# Designing a helical minibinder against a bacterial DUF302 protein

Target, a DUF302 domain-containing protein: MGYYKSKIIKGNYKETVKKTTELLQEEGFGIITSIDLKETLKQKLGVDYKNYTILGACNPSLAIRALQSDDKVGTLLPCNVLVIDQGEGNIEIAFIDAEGALGKLGIPELNILGREVNNTFSRVIQKL

Starting binder, 90 residues: SKEEEEDRALYKALMKKIINGSFELLKVAKDKKRRAPIIKRLNYWLDRAEGALKRLLKKAKKEEDKELARARLEGVAMSIAMVEFIASQQ

Folding the sequences together gives this model.
Amino acid sequence: MGYYKSKIIKGNYKETVKKTTELLQEEGFGIITSIDLKETLKQKLGVDYKNYTILGACNPSLAIRALQSDDKVGTLLPCNVLVIDQGEGNIEIAFIDAEGALGKLGIPELNILGREVNNTFSRVIQKL
Amino acid sequence: SKEEEEDRALYKALMKKIINGSFELLKVAKDKKRRAPIIKRLNYWLDRAEGALKRLLKKAKKEEDKELARARLEGVAMSIAMVEFIASQQ
Repeated sequence: MGYYKSKIIKGNYKETVKKTTELLQEEGFGIITSIDLKETLKQKLGVDYKNYTILGACNPSLAIRALQSDDKVGTLLPCNVLVIDQGEGNIEIAFIDAEGALGKLGIPELNILGREVNNTFSRVIQKL
Repeated sequence: SKEEEEDRALYKALMKKIINGSFELLKVAKDKKRRAPIIKRLNYWLDRAEGALKRLLKKAKKEEDKELARARLEGVAMSIAMVEFIASQQ
């Protein structure tokens, strides 16, 4: 069972992180956390890993509506968007299938919100 | 057109302000004195963003451009609803 959607592009890793951030902002999603996983693994474990950024993207109005519907939805917030350097100029941008994750809860408001997140993030990666 | 490019640039600039202002609002949502000026600024920015998007929708020729403007208008409407909800809290 798939839990994410993604797109692979040819590009520069750092420029893709920057552009993904800018495109998310155009669609109402602010970045409330950013994890440089390569650096974190090096600092915490001494492990060399590939370039990998985790962006915690949050649309404030969507987040409030989701939390009002089910206050445990915070286990899925913020919506993570990944930028992964897969090598040879291949950059993969991935995000949670929010419609799939929220759609199984039987809460109509969350189904609508999950679809809106999926549609929004799909528009973002289409522009990359 | 030049007007469409100006409206797209205006929308993008306003969205940055709206996102940042929305997070500021959430920090003080229960404090009527602190939230009031933030709500006033957000309402101003949201109204202008809505106006820019409506002009872009009216001028758009490609269906994909119309769909983008409509999706963004739904996002603006949702932000307006959030601001109104917070403004109504005791």

The target site runs from a helix carrying Gln25, Glu26 and Glu27, across the Gly28 loop and the strand residues Ile32 and Cys58, to a helical stretch from Pro60 to Arg65. The binder meets this surface with its helices 1 and 3.

All structures and changes in binding described here are predictions, not measurements. Each round makes one replacement in the current lead, the best design so far, and only an improvement is carried forward.

## Around the target's Pro60 and Gly28

Round 1 makes Lys59Arg on binder helix 2, where the lysine has no lasting contact with the target. The variant is predicted to be a hit comparable to the current lead. Arginine keeps the charge and likewise finds no partner, which probably explains the tie.

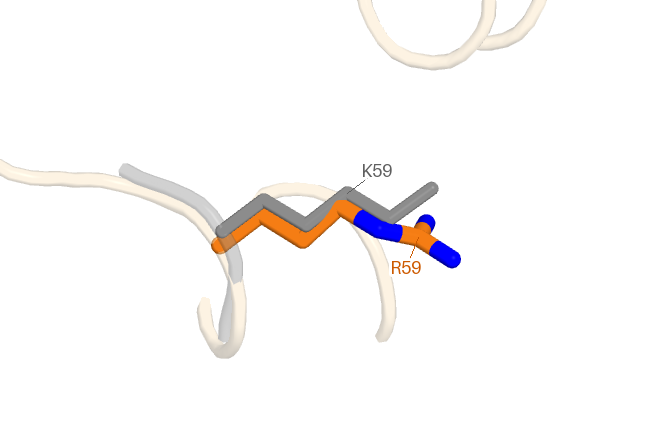
Lys59Arg, with the old side chain gray and the new one orange; target residues, blue in these close-ups, are too distant to appear here. Only one of the repeated predictions is pictured each time, with dashes for its possible hydrogen bonds; a bond that most other predictions lack is treated as absent in the text.

Round 2 makes Leu26Ala on binder helix 1, where the leucine rests against target Ile64. This variant should bind far less tightly than the current lead, and no reliable bound arrangement emerges. Alanine is probably too short to cover that nonpolar surface.

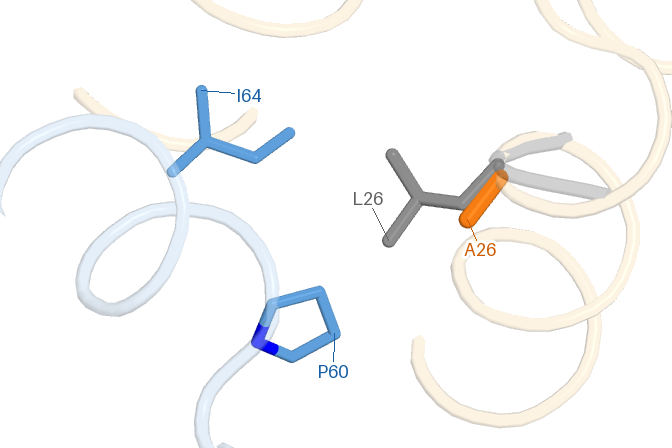
Leu26Ala laid onto the lead's pose, with target Pro60 and Ile64.

Round 3 makes Ile19Ser, also on helix 1, where the isoleucine lies against target Gln25 and Gly28. The predicted effect is strongly unfavorable, leaving the binder's placement uncertain. Glycine exposes the target's backbone, and a small polar serine presumably covers it poorly.

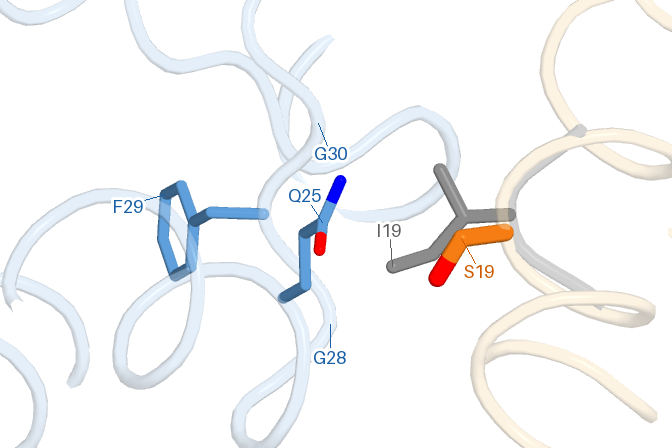
Ile19Ser laid onto the lead's pose, with target Gln25 and Gly28 to Gly30.

Round 4 makes Met82Gln on binder helix 3, where the methionine nestles against target Pro60, Ser61 and Ile64. Computed affinity falls sharply relative to the current lead, with no convincing complex. Glutamine has similar length, so the likely problem is burying its polar amide.

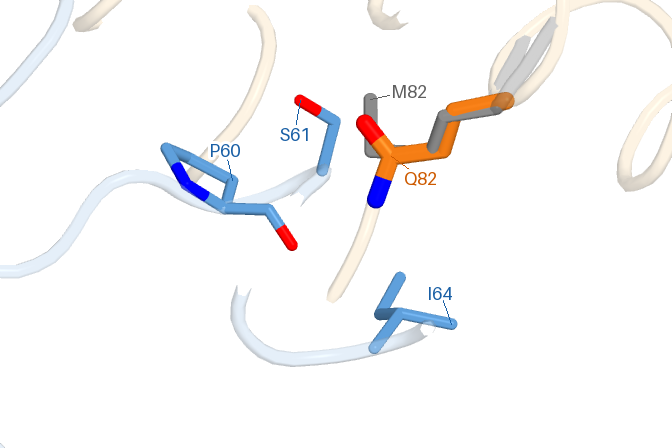
Met82Gln laid onto the lead's pose, with target Pro60, Ser61 and Ile64.

Round 5 makes Ile19Val, shortening the binder side chain over target Gln25 and Gly28. For binding, the replacement is predicted to be neutral. Valine keeps the Gly28 contact, while binder Lys16 now meets target Gln25 and binder Met15 meets target Glu26 and Gly28. These neighbors may make up for the missing carbon.

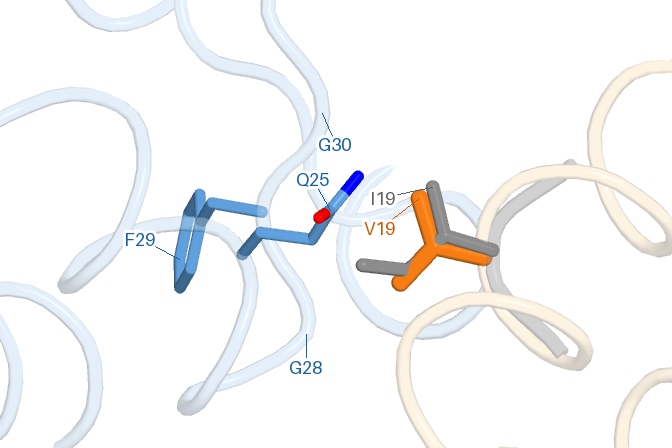
Ile19Val beside target Gln25 and Gly28 to Gly30.

## The target's acidic pair and adjoining loop

Round 6 makes Leu68Tyr on binder helix 3, where the leucine only grazes target Glu27, Arg123 and Lys127. With this replacement, the complex is expected to form less readily. Tyrosine brushes target Glu26 and Lys127, binder Met15 gains contact with target Gly28, and binder Ser79 hydrogen-bonds to target Ser61. These contacts do not explain the decline.

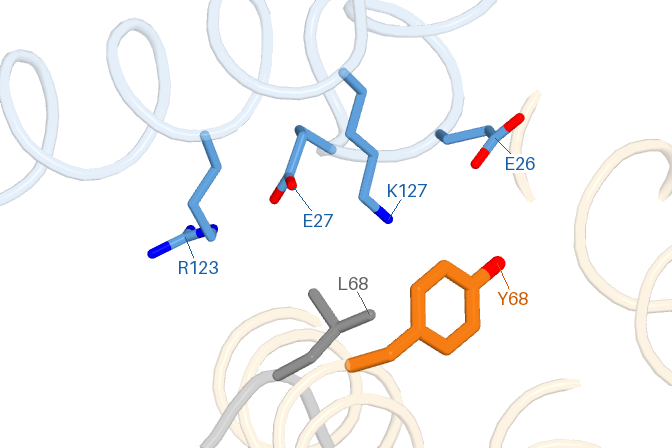
Leu68Tyr beside target Glu26, Glu27, Arg123 and Lys127.

Round 7 makes Arg72Tyr one turn along, where the binder's arginine forms salt bridges with target Glu26 and Glu27 and lies near the like-charged target Lys127. The variant is predicted to be a much weaker hit than the current lead and cannot be placed reliably. Losing the salt bridges probably outweighs any relief from repulsion.

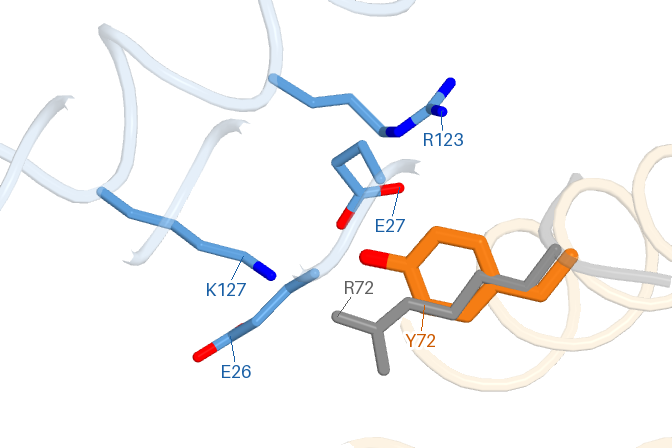
Arg72Tyr laid onto the lead's pose, with target Glu26, Glu27, Arg123 and Lys127.

Round 8 makes Ile19Tyr at the binder's contact with target Gln25 and Gly28. This variant should bind far less tightly than the current lead, and its docking is uncertain. The ring may be too bulky for a position so near the target's backbone.

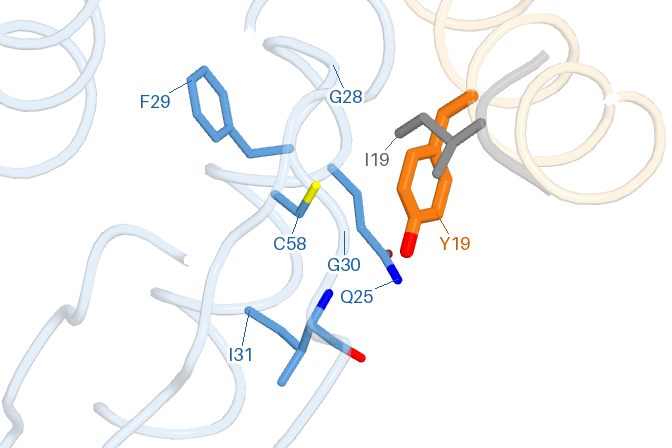
Ile19Tyr beside target Gln25, Gly28 to Ile31, and Cys58.

Round 9 makes Ile19Phe, again replacing the isoleucine over target Gln25 and Gly28. The computed effect is strongly unfavorable, with no dependable binding mode. Phenylalanine lacks tyrosine's hydroxyl, so the ring itself is the likely obstacle in both.

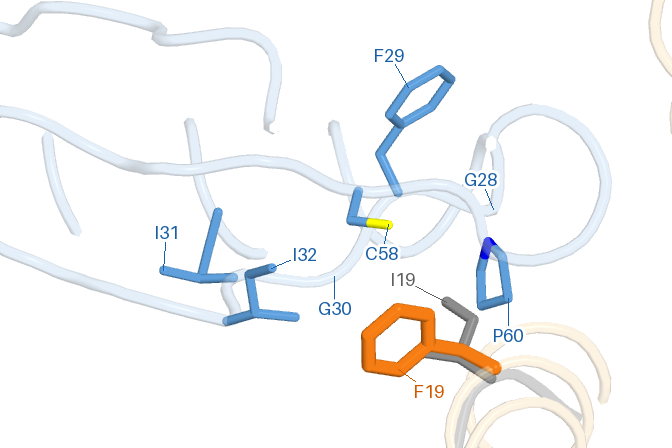
Ile19Phe beside target Gly28 to Ile32, Cys58 and Pro60.

## Along binder helices 3 and 1

Round 10 makes Ser79Lys on helix 3, where the serine lightly touches target Ser61. Predicted affinity drops far below that of the current lead, and no well-defined complex results. Lysine may bring a charge into the interface without a partner to balance it.

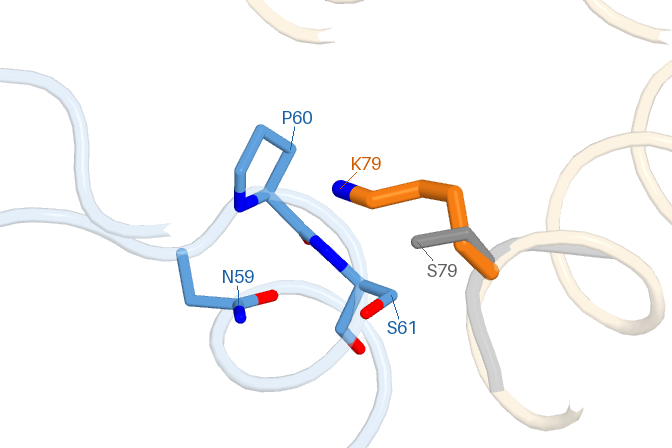
Ser79Lys laid onto the lead's pose, with target Asn59, Pro60 and Ser61.

Round 11 makes Ala87Lys near the end of helix 3, where the alanine has no consistent target contact. For binding, this is predicted to be neutral. The lysine also stays clear, presumably keeping its charge in water.

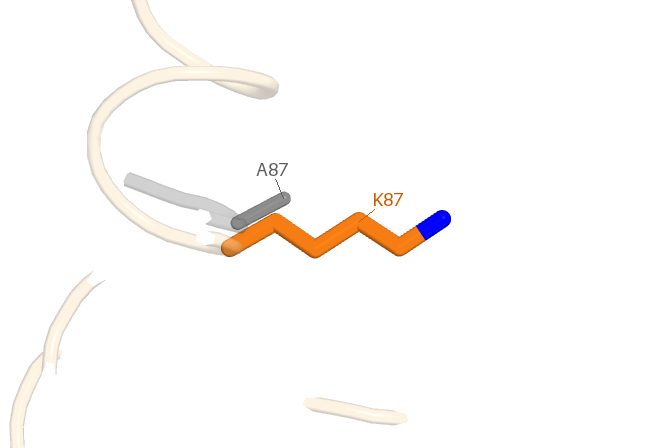
Ala87Lys, with no target residue near enough to draw.

Round 12 makes Met15His on helix 1, where the methionine skims target Gln25, Glu26 and Gly28. With histidine here, the complex is expected to form much less readily, and its geometry is unresolved. A rigid polar ring may fit poorly where a flexible nonpolar chain can adapt.

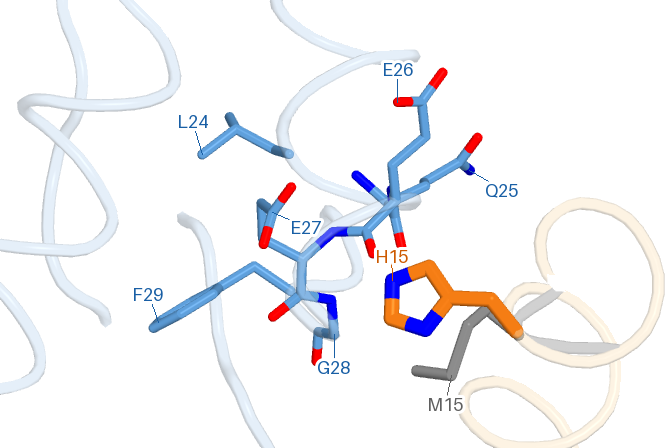
Met15His laid onto the lead's pose, with target Leu24 to Phe29.

Round 13 makes Ile19Gln, replacing the binder residue that covers target Gln25 and Gly28. The variant is predicted to be a far weaker hit than the current lead, with no trustworthy placement. Taken together, the replacements here suggest a need for a compact, branched, nonpolar side chain.

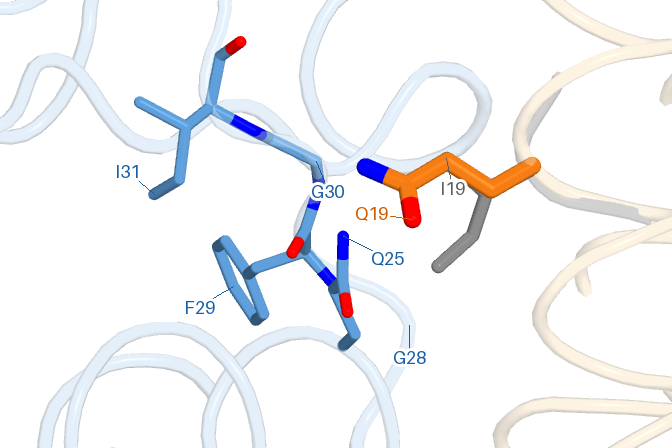
Ile19Gln laid onto the lead's pose, with target Gln25 and Gly28 to Ile31.

Round 14 makes Leu26Phe at the binder's contact with target Ile64. This variant should bind less tightly than the current lead, although the ring reaches target Pro60 as well as Ile64. Since alanine also loses ground, leucine's size and shape seem to matter more than added contact.

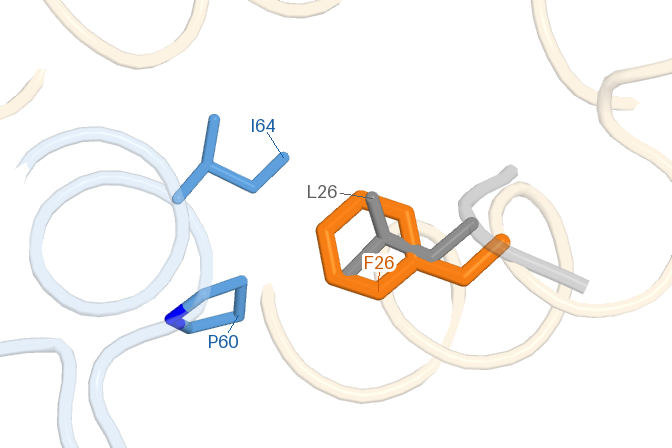
Leu26Phe beside target Pro60 and Ile64.

Round 15 makes Ser22Met on helix 1, where the serine sits against target Pro60. The predicted effect is strongly unfavorable, and the binder has no clear bound position. Methionine probably needs more room than this close approach allows.

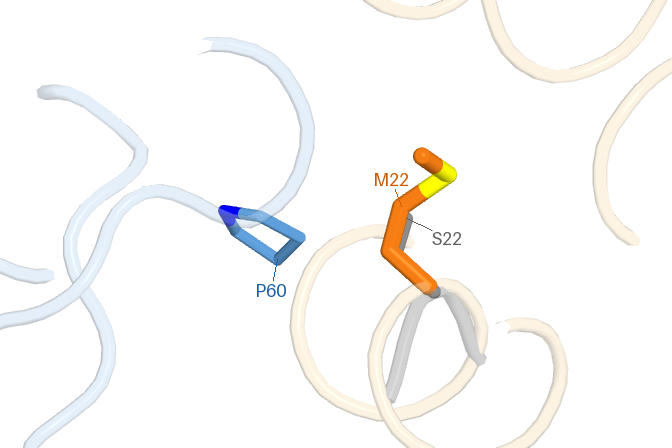
Ser22Met laid onto the lead's pose, with target Pro60.

## Between the target's Arg65 and Gly28

Round 16 makes Met78Asn on binder helix 3, where the methionine leans on target Leu62 and Arg65. Predicted affinity increases, and the variant becomes the current lead. Asparagine stays against target Arg65 and adds a hydrogen bond to it. A shorter, less greasy residue may suit this partly charged surface.

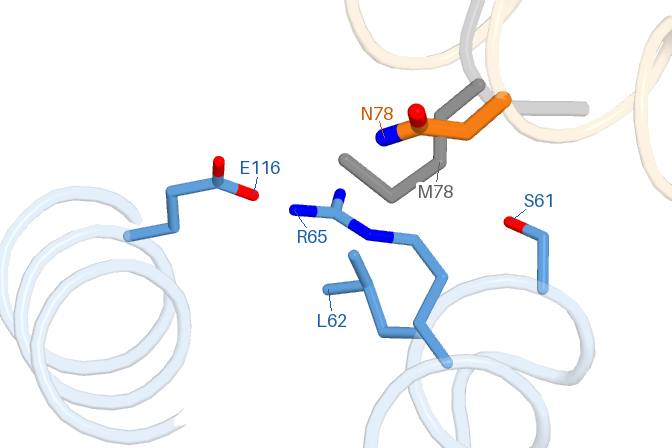
Met78Asn beside target Ser61, Leu62, Arg65 and Glu116.

Round 17 repeats Ile19Val in the new lead, whose isoleucine still meets target Gln25 and Gly28. For binding, it is again predicted to be neutral, so isoleucine stays. Valine keeps both contacts, while binder Lys16 reaches target Gln25 and binder Phe23 reaches target Gly30. Their shared branched shape probably makes valine and isoleucine interchangeable here.

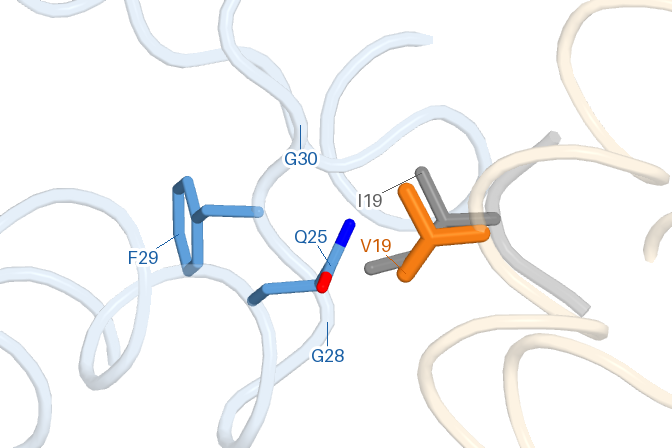
Ile19Val beside target Gln25, Gly28, Phe29 and Gly30.

Round 18 makes Asn78Gly, removing the binder side chain that touches and hydrogen-bonds to target Arg65. The complex is expected to form about as readily as with the current lead, so asparagine stays. Glycine only brushes target Ser61. The tie suggests that the gain in round 16 owes more to removing methionine than to adding a hydrogen bond.

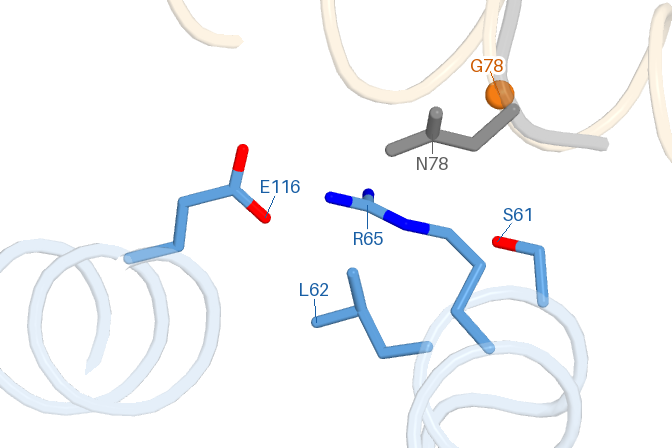
Asn78Gly beside target Ser61, Leu62, Arg65 and Glu116.

Round 19 makes Ser79Tyr, where the binder's serine has only glancing contact with target Ser61. The variant is predicted to be a stronger hit than the current lead and replaces it. Tyrosine lies along target Asn59, Pro60 and Ser61 and hydrogen-bonds to the backbone of target Gly28. Binder Asn78 gains contact with target Leu62, while binder Ser22 loses contact with target Pro60. Unlike lysine, tyrosine can probably fill this space without burying a charge.

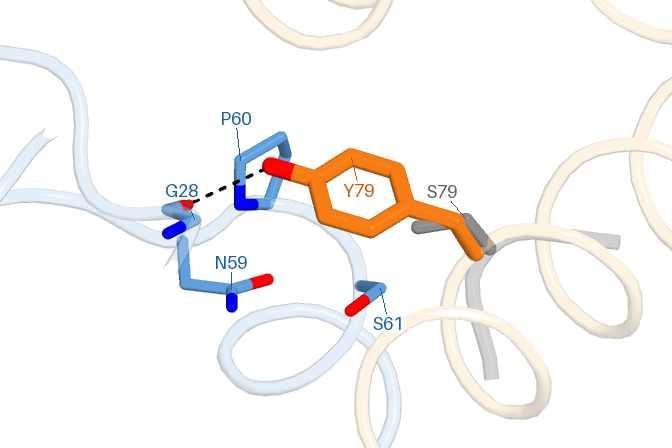
Ser79Tyr beside target Gly28, Asn59, Pro60 and Ser61.

## The whole interface

The best design carries Met78Asn and Ser79Tyr. It is predicted to bind far better than the starting binder, and its interface is modelled with confidence.

Final binder: SKEEEEDRALYKALMKKIINGSFELLKVAKDKKRRAPIIKRLNYWLDRAEGALKRLLKKAKKEEDKELARARLEGVANYIAMVEFIASQQ

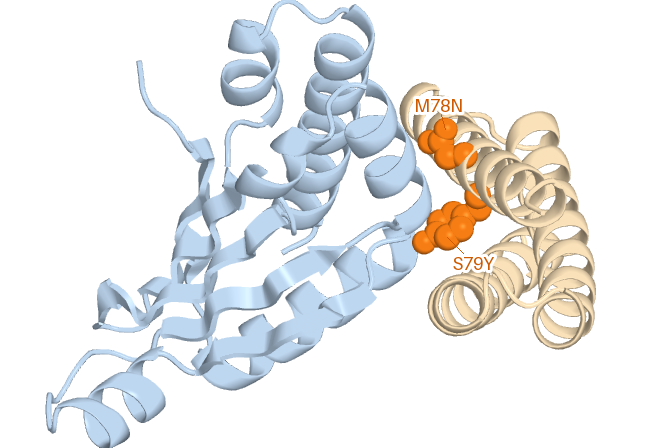
The final complex, with the target pale blue, the binder pale orange, and binder Asn78 and Tyr79 as orange spheres.

At the target's Glu26 and Glu27, the predictions favor positive charge. Binder Arg72 pairs with both and binder Lys12 with Glu26, whose backbone also hydrogen-bonds to binder Tyr11. Around target Pro60 and Ile64, they favor fitted nonpolar side chains: methionine at binder position 82 and leucine at 26, although the leucine is not among the final design's main contacts. Binder Phe23 covers target Ile32, Cys58 and Pro60 but, like Tyr11 and Lys12, is untested by replacement.

Over target Gly28, the predictions favor isoleucine or valine at binder position 19 and methionine at 15, with tyrosine at 79 bridging that loop and the target's Pro60 region. Binder position 78 does better with asparagine or glycine than with methionine.

On the binder, the predictions argue against aromatic or polar residues at 19, histidine at 15, a long side chain at 22, alanine or phenylalanine at 26, tyrosine at 68 or 72, lysine at 79 and glutamine at 82.